The target is a G domain-containing protein from Cypriniformes.

Target sequence: MIRKYKSLMTSVSQVRILMIGPVGAGKSSFFNSINSIFMGRITSKAMSGSAGTSLTTQFRTYPVKDGRQGRLLPFVLCDTMGLEEQSGAGLDIEDITSILQGHVPDHYKFNPITPFQPNEQKASRPASLQEKIHCVVYVIDATKIALMSDKLQEKLTTIRKKVNSLGIPQMVLMTKVDEACPLVEENLQSLYLSSYIKSKVQEVSSWLGVPVSCVLLVKNYSQELELELNCDVLLLTALQQMLNFADDYLDDAGPM

Starting minibinder sequence: MKKKKKKFKKEIEKALKKLKEIFENDDENLDEEYEKILNELIEVAGEDGAKELKDEFKFAFEIYDAFKEYGDPKELADFIVAFLNFQFDFFFEN

In silico complex, binder last:
């Protein structure tokens, strides 16, 4: 399924998925969970800086290997560290736009006062389709939806509108669904029977403006010693949807 | 309008029940049974209504096929059908 995924566009070697969300929402845990599945065992690999509590906003990319000796899978997870509601320190819309359009290099540290400015070489030509973001994912902790500040909601909504204007597909990854609902915590099989989870899906869809069908539900690995089928089903289902939407975007963009 | 939505919902529930039986019986002709379910839904829902349903059912078959060897088929079938029912509840509420 995902291991045999190939872009329909021969000019794109990797699908680039941008994860946006506050620290602790589950971006690093999702990366580790995906990495664990493709390694075939629980690992503790984390996204750099997500564990570092940096106040500096930085763009980073994180590839995944198919097994210990496998090739890189045809996707990369991207992160903008420091999207928290910290005043004056977060990314502005111009920086997000530069990321979406593929102008921001890996490891770039954003200046809170000065927007990103491409160097002279990049200013002379537009970014290729391969360098752009192909799918945006808003990572939201199911246990903290009611605690989310109006300021953070407005920031995410502003980003969503910009992403929409660029025609880039966008989805929500709702994490910690087991912690949010006791029935799901007792048995992950009950996830889709939970009226509480259903109401949280509707709530996020309503204020963010993302369709309910684009709200993906996962339980990231955290304390488990072994891979579990139900977690893998949720995680790989979510990843496959991200790739499917990105593939649709790449088809619409056409060859460059 | 309410009669049309109620009839459509009943056809979807019928399709989900049939899908569950196909998964639980581990039918060797999954692709053929999938196409039969989709064609019946297209006849009831029309092309526009069936398009979103087609994508969700196709995805459910792909998930089942990918994971059927790694767990209890009955539990996997229940999980996937619950997923489809969850998604379709939003369709009827909107």
């Amino acid at each position: 399924m995902i291991r045999k995924y190939k872009s329909l566009m021969t000019s794109v070697s990797q699908v680039r998925i941008l994860m946006i969300g506050p620290v602790g929402a589950g971006k690093s845990s999702f990366f580790n969970s995906i990495n664990s599945i493709f390694m075939g065992r629980i690992t503790s690999k984390a996204m750099s800086g997500s564990a570092g509590t940096s106040l500096t906003t930085q763009f980073r990319t994180y590839p995944v290997k198919d097994g210990r000796q496998g090739r890189l899978l045809p996707f990369v997870l991207c992160d903008t560290m420091g999207l928290e509601e910290q005043s004056g320190a977060g990314l502005d819309i111009e920086d997000i736009t530069s990321i979406l359009q593929g102008h921001v290099p890996d490891h770039y540290k954003f200046n809170p006062i000065t927007p990103f400015q491409p160097n002279e070489q990049k200013a002379s030509r537009p970014a290729s389709l391969q360098e752009k973001i192909h799918c945006v994912v808003y990572v939201i902790d199911a246990t903290k939806i009611a605690l989310m500040s109006d300021k953070l909601q407005e920031k995410l909504t502003t980003i969503r509108k910009k992403v929409n204007s660029l025609g880039i597909p966008q989805m929500v990854l709702m994490t910690k669904v087991d912690e949010a609902c006791p029935l799901v915590e007792e048995n992950l099989q009950s996830l889709y029977l939970s009226s509480y989870i259903k109401s949280k899906v509707q709530e996020v869809s309503s204020w963010l403006g993302v369709p309910v069908s684009c709200v993906l539900l996962v339980k990231n690995y955290s304390q488990e010693l072994e891979l579990e089928l139900n977690c893998d089903v949720l995680l790989l289902t979510a990843l496959q949807q991200m790739l499917n939407f990105a593939d649709d975007y790449l088809d619409d963009a056409g060859p460059m | 309008m309410k009669k049309k939505k109620k009839k459509f919902k009943k056809e979807i529930e019928k399709a989900l029940k049939k899908l569950k039986e196909i998964f639980e019986n581990d039918d060797e002709n999954l692709d053929e049974e999938y196409e039969k379910i989709l064609n019946e839904l297209i006849e009831v829902a029309g092309e526009d209504g069936a398009k979103e349903l087609k994508d969700e059912f196709k995805f459910a078959f792909e998930i089942y096929d990918a994971f059927k060897e790694y767990g209890d088929p009955k539990e996997l079938a229940d999980f996937i059908v619950a997923f489809l029912n969850f998604q379709f509840d939003f369709f009827f509420e909107n």

All structures and binding changes described here are computational predictions, not experimental observations.

## Trial 1: Phe59Tyr + Phe83Asp + Phe90Met

The binder's Phe59, in helix 3, rests against target Thr237, Gln240 and Gln241. In its helix 4, Phe83 meets target Tyr192, and Phe90 meets target Lys198, Val201, Gln202 and Val212.

Predicted binding is far weaker, so the starting design remains the parent. The variant cannot be placed reliably on the target, leaving its contacts unknown. Putting a charge in place of the hydrophobic Phe83 is one plausible cause.

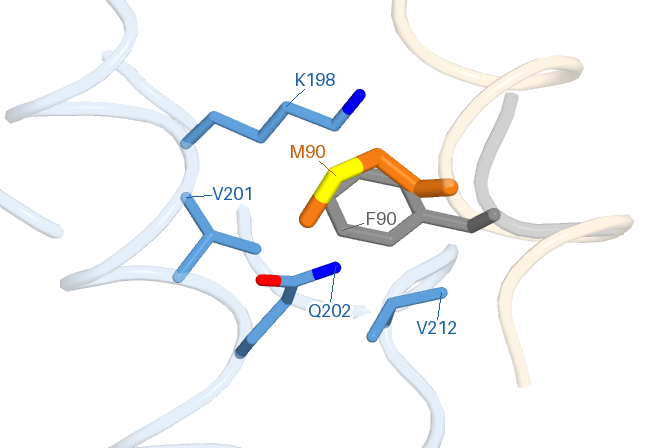
Phe90Met beside target Lys198, Val201, Gln202 and Val212, with the old side chain gray, the new one orange and target residues blue. In every panel, a dashed line is a polar contact in that particular model; the description keeps to bonds found in a majority of the models.

## Trial 2: Phe90Leu

Binder Phe90 now changes alone, in its patch around target Val201 and Val212. Predicted binding is essentially unchanged, and the parent stays. Leucine reaches the same residues, suggesting that a ring is unnecessary here, although binder Asp89 loses its salt bridge to target Lys198.

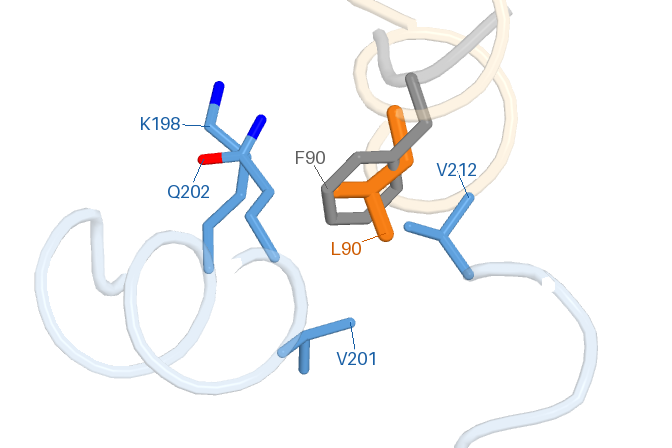
Phe90Leu with target Lys198, Val201, Gln202 and Val212.

## Trial 3: Phe86Tyr + Asp89Glu + Asn94His

In binder helix 4, Phe86 lies against target Tyr192, Lys198, Val201 and Leu217, while Asp89 pairs with that lysine. The binder's terminal Asn94 makes no lasting contact.

The variant is predicted to bind more weakly and is dropped. Glu89 keeps the salt bridge and His94 stays free, but Tyr86 loses contact with target Lys198 and Val201. Its hydroxyl may suit this largely nonpolar site poorly.

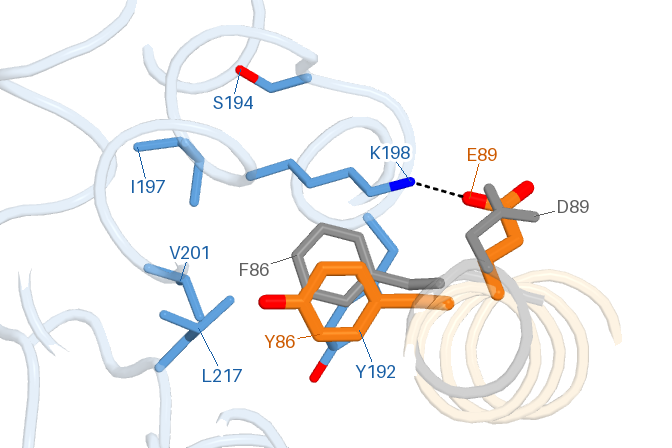
Phe86Tyr + Asp89Glu near target Tyr192, Lys198, Val201 and Leu217.

## Trial 4: Phe59Leu + Gln87Arg + Phe91Leu

Binder Phe59 contacts target Thr237, Gln240 and Gln241. In binder helix 4, Gln87 grazes target Ser213, and Phe91 has no stable partner.

Predicted binding is improved, and this becomes the parent. Arg87 hydrogen-bonds to target Gln241 and the Ser213 backbone. Leu59 keeps the glutamine contacts, Leu91 stays free, and target Thr237 now meets binder Phe83. Arginine's reach and hydrogen-bond donors may explain the gain, but its contribution is not isolated.

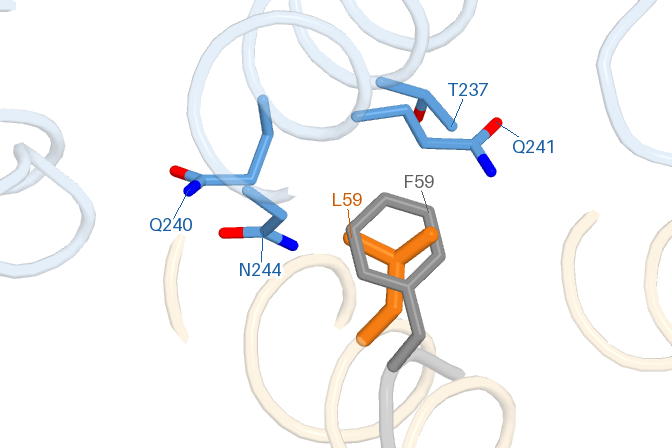
Phe59Leu with target Thr237, Gln240, Gln241 and Asn244.

## Trial 5: Tyr70His

Tyr70, in a binder loop, leans on target Met1 and hydrogen-bonds to its backbone. Predicted binding is about the same, so the parent is kept. His70 only brushes target Leu229, while binder Ala66 takes up contact with Met1, perhaps compensating.

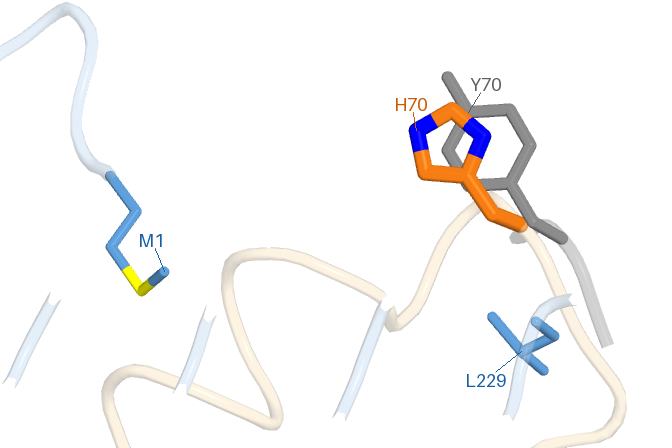
Tyr70His with target Met1 and Leu229.

## Trial 6: Asp65Leu + Phe67Tyr + Phe90Tyr

In binder helix 3, Asp65 has no regular partner, while Phe67 sits against target Leu229, Asp232, Val233 and Leu236. Binder Phe90 occupies the patch around target Val201.

Predicted binding is sharply reduced, and the parent stands. Leu65 stays free, both tyrosines keep their neighbours, and Tyr90 adds a hydrogen bond to the target's Lys198 backbone. These contacts do not explain the loss, though partly burying the hydroxyls could be costly.

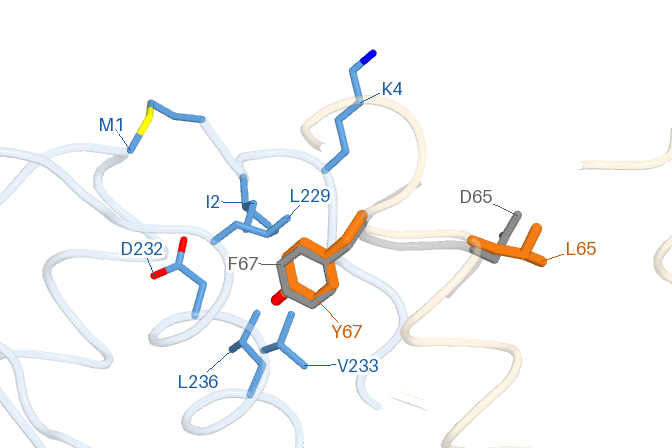
Phe67Tyr + Asp65Leu with target residues including Leu229, Asp232, Val233 and Leu236.

## Trial 7: Glu62Gln + Phe83Trp + Glu93Arg

Binder Glu62, in helix 3, skims target Leu8, and binder Phe83 contacts target Tyr192 and Thr237. Glu93, in the binder's tail, forms a salt bridge with target Lys198 and a hydrogen bond with Gln202.

Predicted binding is weaker, so nothing carries forward. Gln62 gains contacts with target Gln240 and Asn244, and Trp83 keeps its neighbours, but Arg93 loses both bonds and binder Ala82 leaves target Tyr192. Charge reversal near a lysine, tryptophan's bulk, or both may be responsible.

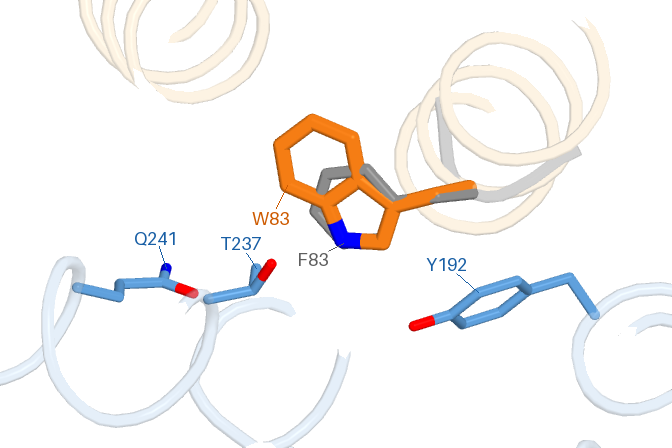
Phe83Trp with target Tyr192, Thr237 and Gln241.

## Trial 8: Ala66Leu + Phe83Val + Arg87Ser

On the binder, Ala66 in helix 3 makes no lasting contact, Phe83 touches target Tyr192 and Thr237, and Arg87 bonds to target Ser213 and Gln241.

This variant is predicted to bind much more weakly and is discarded. Ser87 loses the arginine's bonds, Val83 loses Thr237, and Leu66 merely grazes target Tyr5, Leu236 and Gln240. The shortened side chains at 83 and 87 probably cannot span the interface as well.

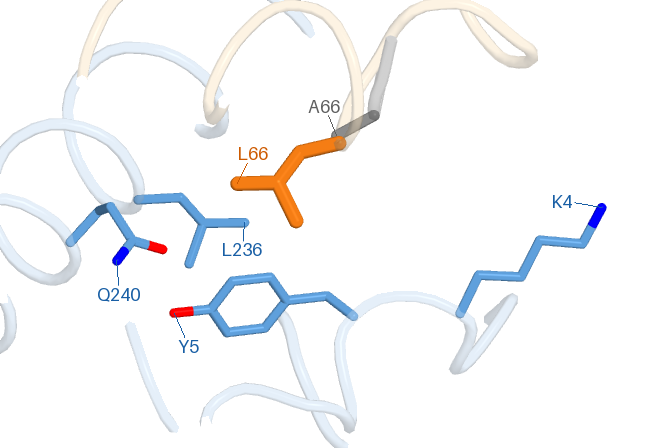
Ala66Leu with target Lys4, Tyr5, Leu236 and Gln240.

## Trial 9: Glu62Gln

Binder Glu62, with its faint contact to target Leu8, is substituted alone. Predicted binding is stronger, making this the new parent. Gln62 settles against target Gln240 and hydrogen-bonds to Asn244, plausibly because a neutral amide is easier to bury and can donate hydrogen bonds. Binder Leu59 also reaches target Thr237. The loss in trial 7 therefore points to Phe83Trp, Glu93Arg or both.

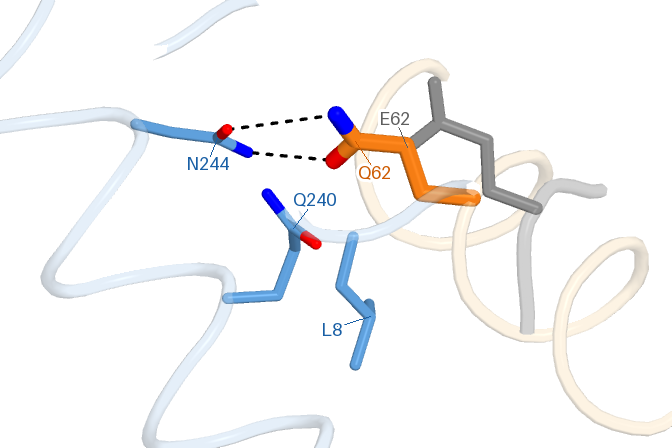
Glu62Gln with target Leu8, Gln240 and Asn244.

## Trial 10: Asp89Glu

Binder Asp89 forms a salt bridge with target Lys198. Lengthening it leaves predicted binding roughly unchanged, and the parent is retained. The bridge persists, so either acid seems to serve, which strengthens the suspicion against Phe86Tyr in trial 3.

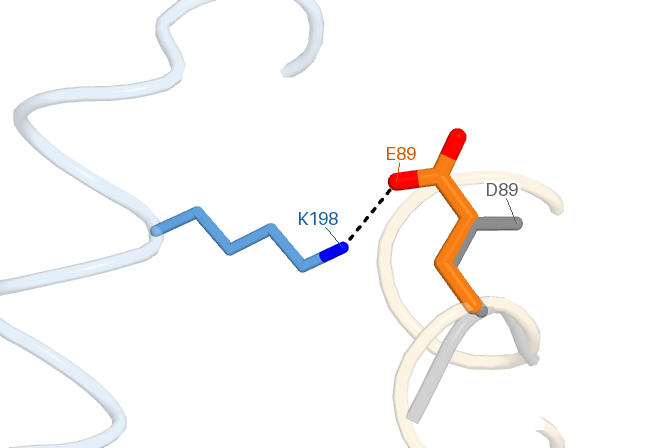
Asp89Glu with target Lys198.

## Trial 11: Gln62Arg + Glu75His + Phe79Ile

Binder Gln62 engages target Gln240 and Asn244. In binder helix 4, Glu75 brushes target Gln189, while Phe79 spreads across target Gln189, Tyr192, Asn230, Val233 and Leu234.

Predicted binding is greatly reduced, and the parent stays. Arg62 preserves the glutamine's contacts and His75 hydrogen-bonds to target Gln189 and Asn230, but Ile79 makes only glancing contacts. Binder Arg87 also loses its bond to target Gln241. An underfilled site at 79 is a likely contributor.

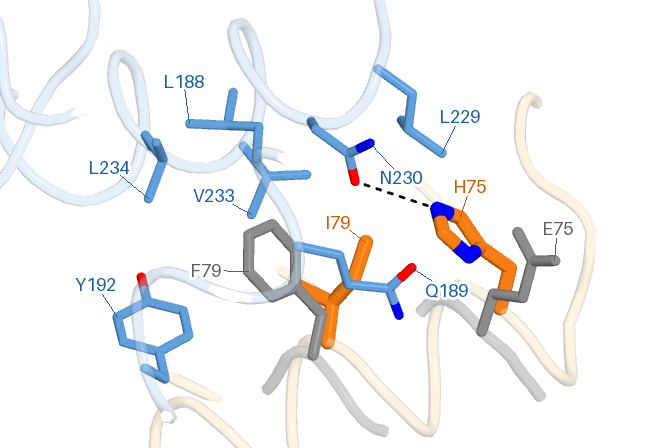
Phe79Ile + Glu75His near target Gln189, Tyr192, Asn230, Val233 and Leu234.

## Trial 12: Glu52Lys + Asp65His + Phe79Trp

In binder helix 3, Glu52 skims target Ser213 and Asp65 is unengaged. Binder Phe79 fills the site around target Tyr192 and Leu234.

With predicted binding about the same, the parent is kept. Lys52 and His65 add no contacts. Trp79 trades target Val233 for Leu188 and hydrogen-bonds to Asn230, suggesting that another broad ring can fill this site.

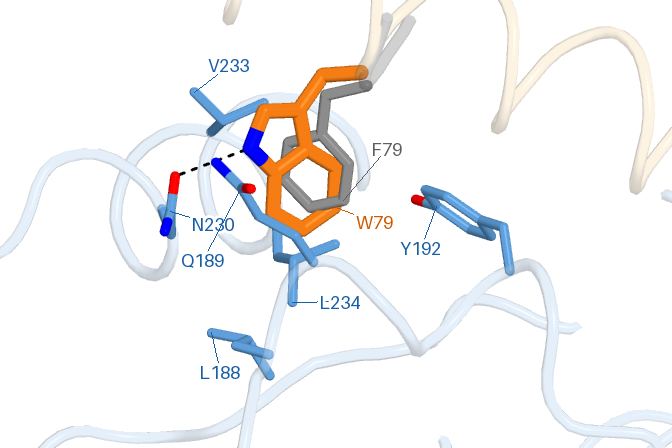
Phe79Trp with target Leu188, Gln189, Tyr192, Asn230, Val233 and Leu234.

## Trial 13: Phe79Tyr + Asp89Glu + Phe90Trp

The binder's Phe79 lies beside target Tyr192, its Asp89 pairs with target Lys198, and its Phe90 covers the patch around target Val201.

Predicted binding is effectively unchanged, and the substitutions are not kept. Tyr79 hydrogen-bonds to target Tyr192 and Thr237 but leaves Gln189 and Asn230. Glu89 and Trp90 preserve the existing contacts, while binder Glu93 loses its bond to target Gln202. Both ring positions appear to tolerate extra size.

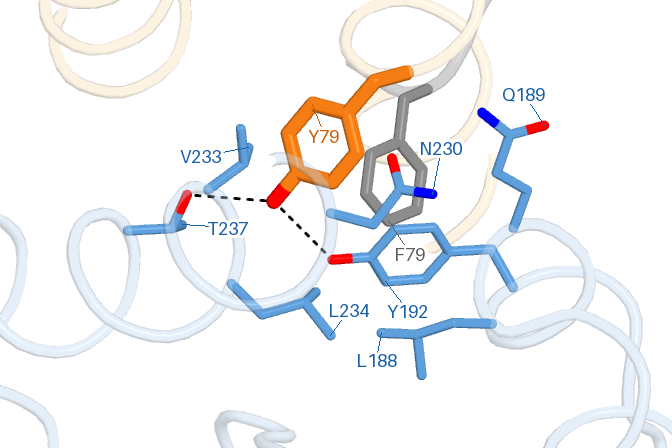
Phe79Tyr near target Tyr192, Val233, Leu234 and Thr237.

## Trial 14: Asp55Glu + Ala82Gly + Phe90Thr

Asp55, in binder helix 3, sits near the like-charged target Asp248. Binder Ala82 touches target Tyr192, and binder Phe90 meets target Lys198, Val201, Gln202 and Val212.

Predicted binding is weaker, so the parent remains. Glu55 keeps the charge conflict, Gly82 scarcely reaches Tyr192, and Thr90 loses Val201 and Gln202. The binder's Asp89 salt bridge also disappears. Reduced nonpolar contact is a reasonable explanation.

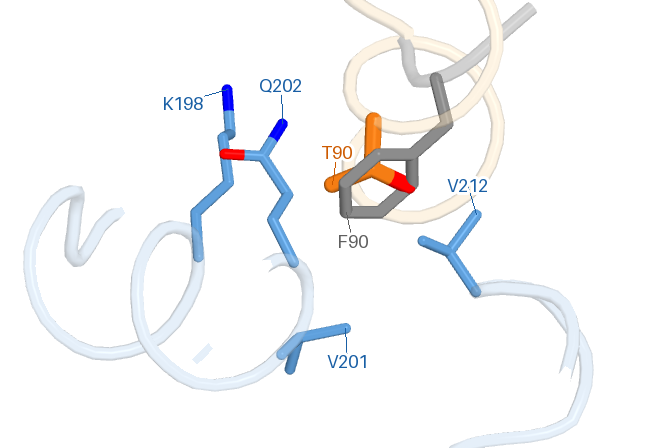
Phe90Thr with target Lys198, Val201, Gln202 and Val212.

## Trial 15: Asp55Met + Phe90Leu + Asn94Gln

On the binder, Asp55 faces target Asp248, Phe90 covers the patch around target Val201, and Asn94 is free.

The variant is predicted to bind more tightly and becomes the parent. Met55 lies against target Phe245, Leu90 keeps the same neighbours, and Gln94 stays free. Binder Arg87 exchanges its bond to target Gln241 for one to the Val215 backbone, and binder Leu91 reaches target Ser213. Since Phe90Leu alone is neutral in trial 2, replacing repulsion with hydrophobic contact at 55 is the likeliest explanation, though it is not tested separately.

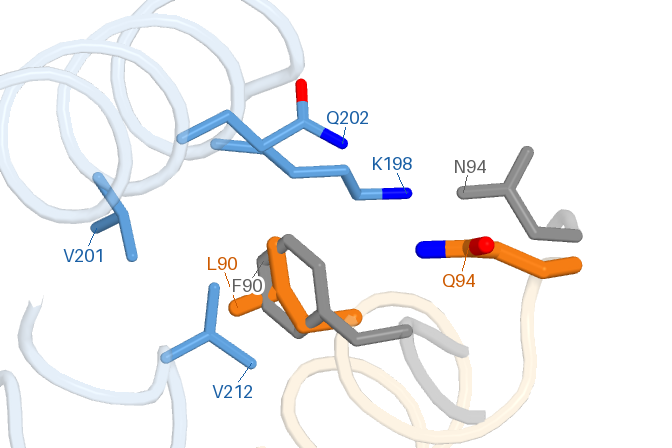
Phe90Leu + Asn94Gln with target Lys198, Val201, Gln202 and Val212.

## What the predictions favor

The best design comes from trial 15 and carries Asp55Met + Phe59Leu + Glu62Gln + Gln87Arg + Phe90Leu + Phe91Leu + Asn94Gln. Its predicted binding is far stronger than the starting design's, and its interface is modelled with confidence.

Final sequence: MKKKKKKFKKEIEKALKKLKEIFENDDENLDEEYEKILNELIEVAGEDGAKELKMEFKLAFQIYDAFKEYGDPKELADFIVAFLNFRFDLLFEQ

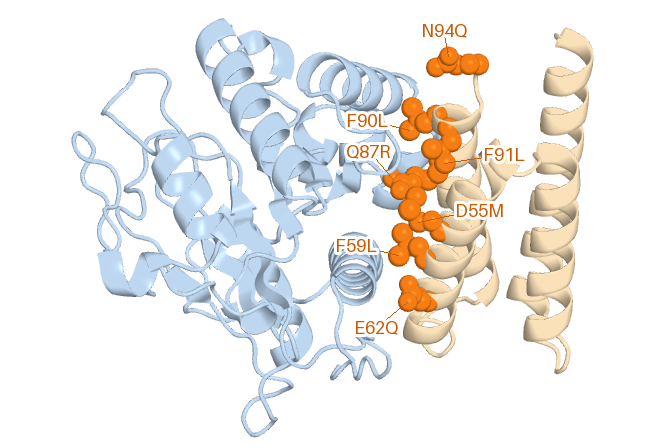
The final complex, with the target pale blue, the binder pale orange and side chains that differ from the start as orange spheres.

The predictions favor a hydrophobic face on binder helices 3 and 4, with Leu59, Ile63, Ala82 and phenylalanines at 67, 83 and 86. Position 79 appears to need an aromatic ring, whereas 90 accepts leucine, phenylalanine or tryptophan. Around this face, they favor glutamine at 62 for target Gln240 and Asn244, arginine at 87 to reach the target backbone, and a nonpolar side chain at 55 beside target Phe245. Either acid at 89 can pair with target Lys198.

The features to avoid are less certain, because they come from combined substitutions. They include an acid near target Asp248, a positive charge at binder position 93, replacement of Phe83, tyrosine at 67, 86 or 90, and side chains too small to keep their contacts at 79, 82, 87 or 90.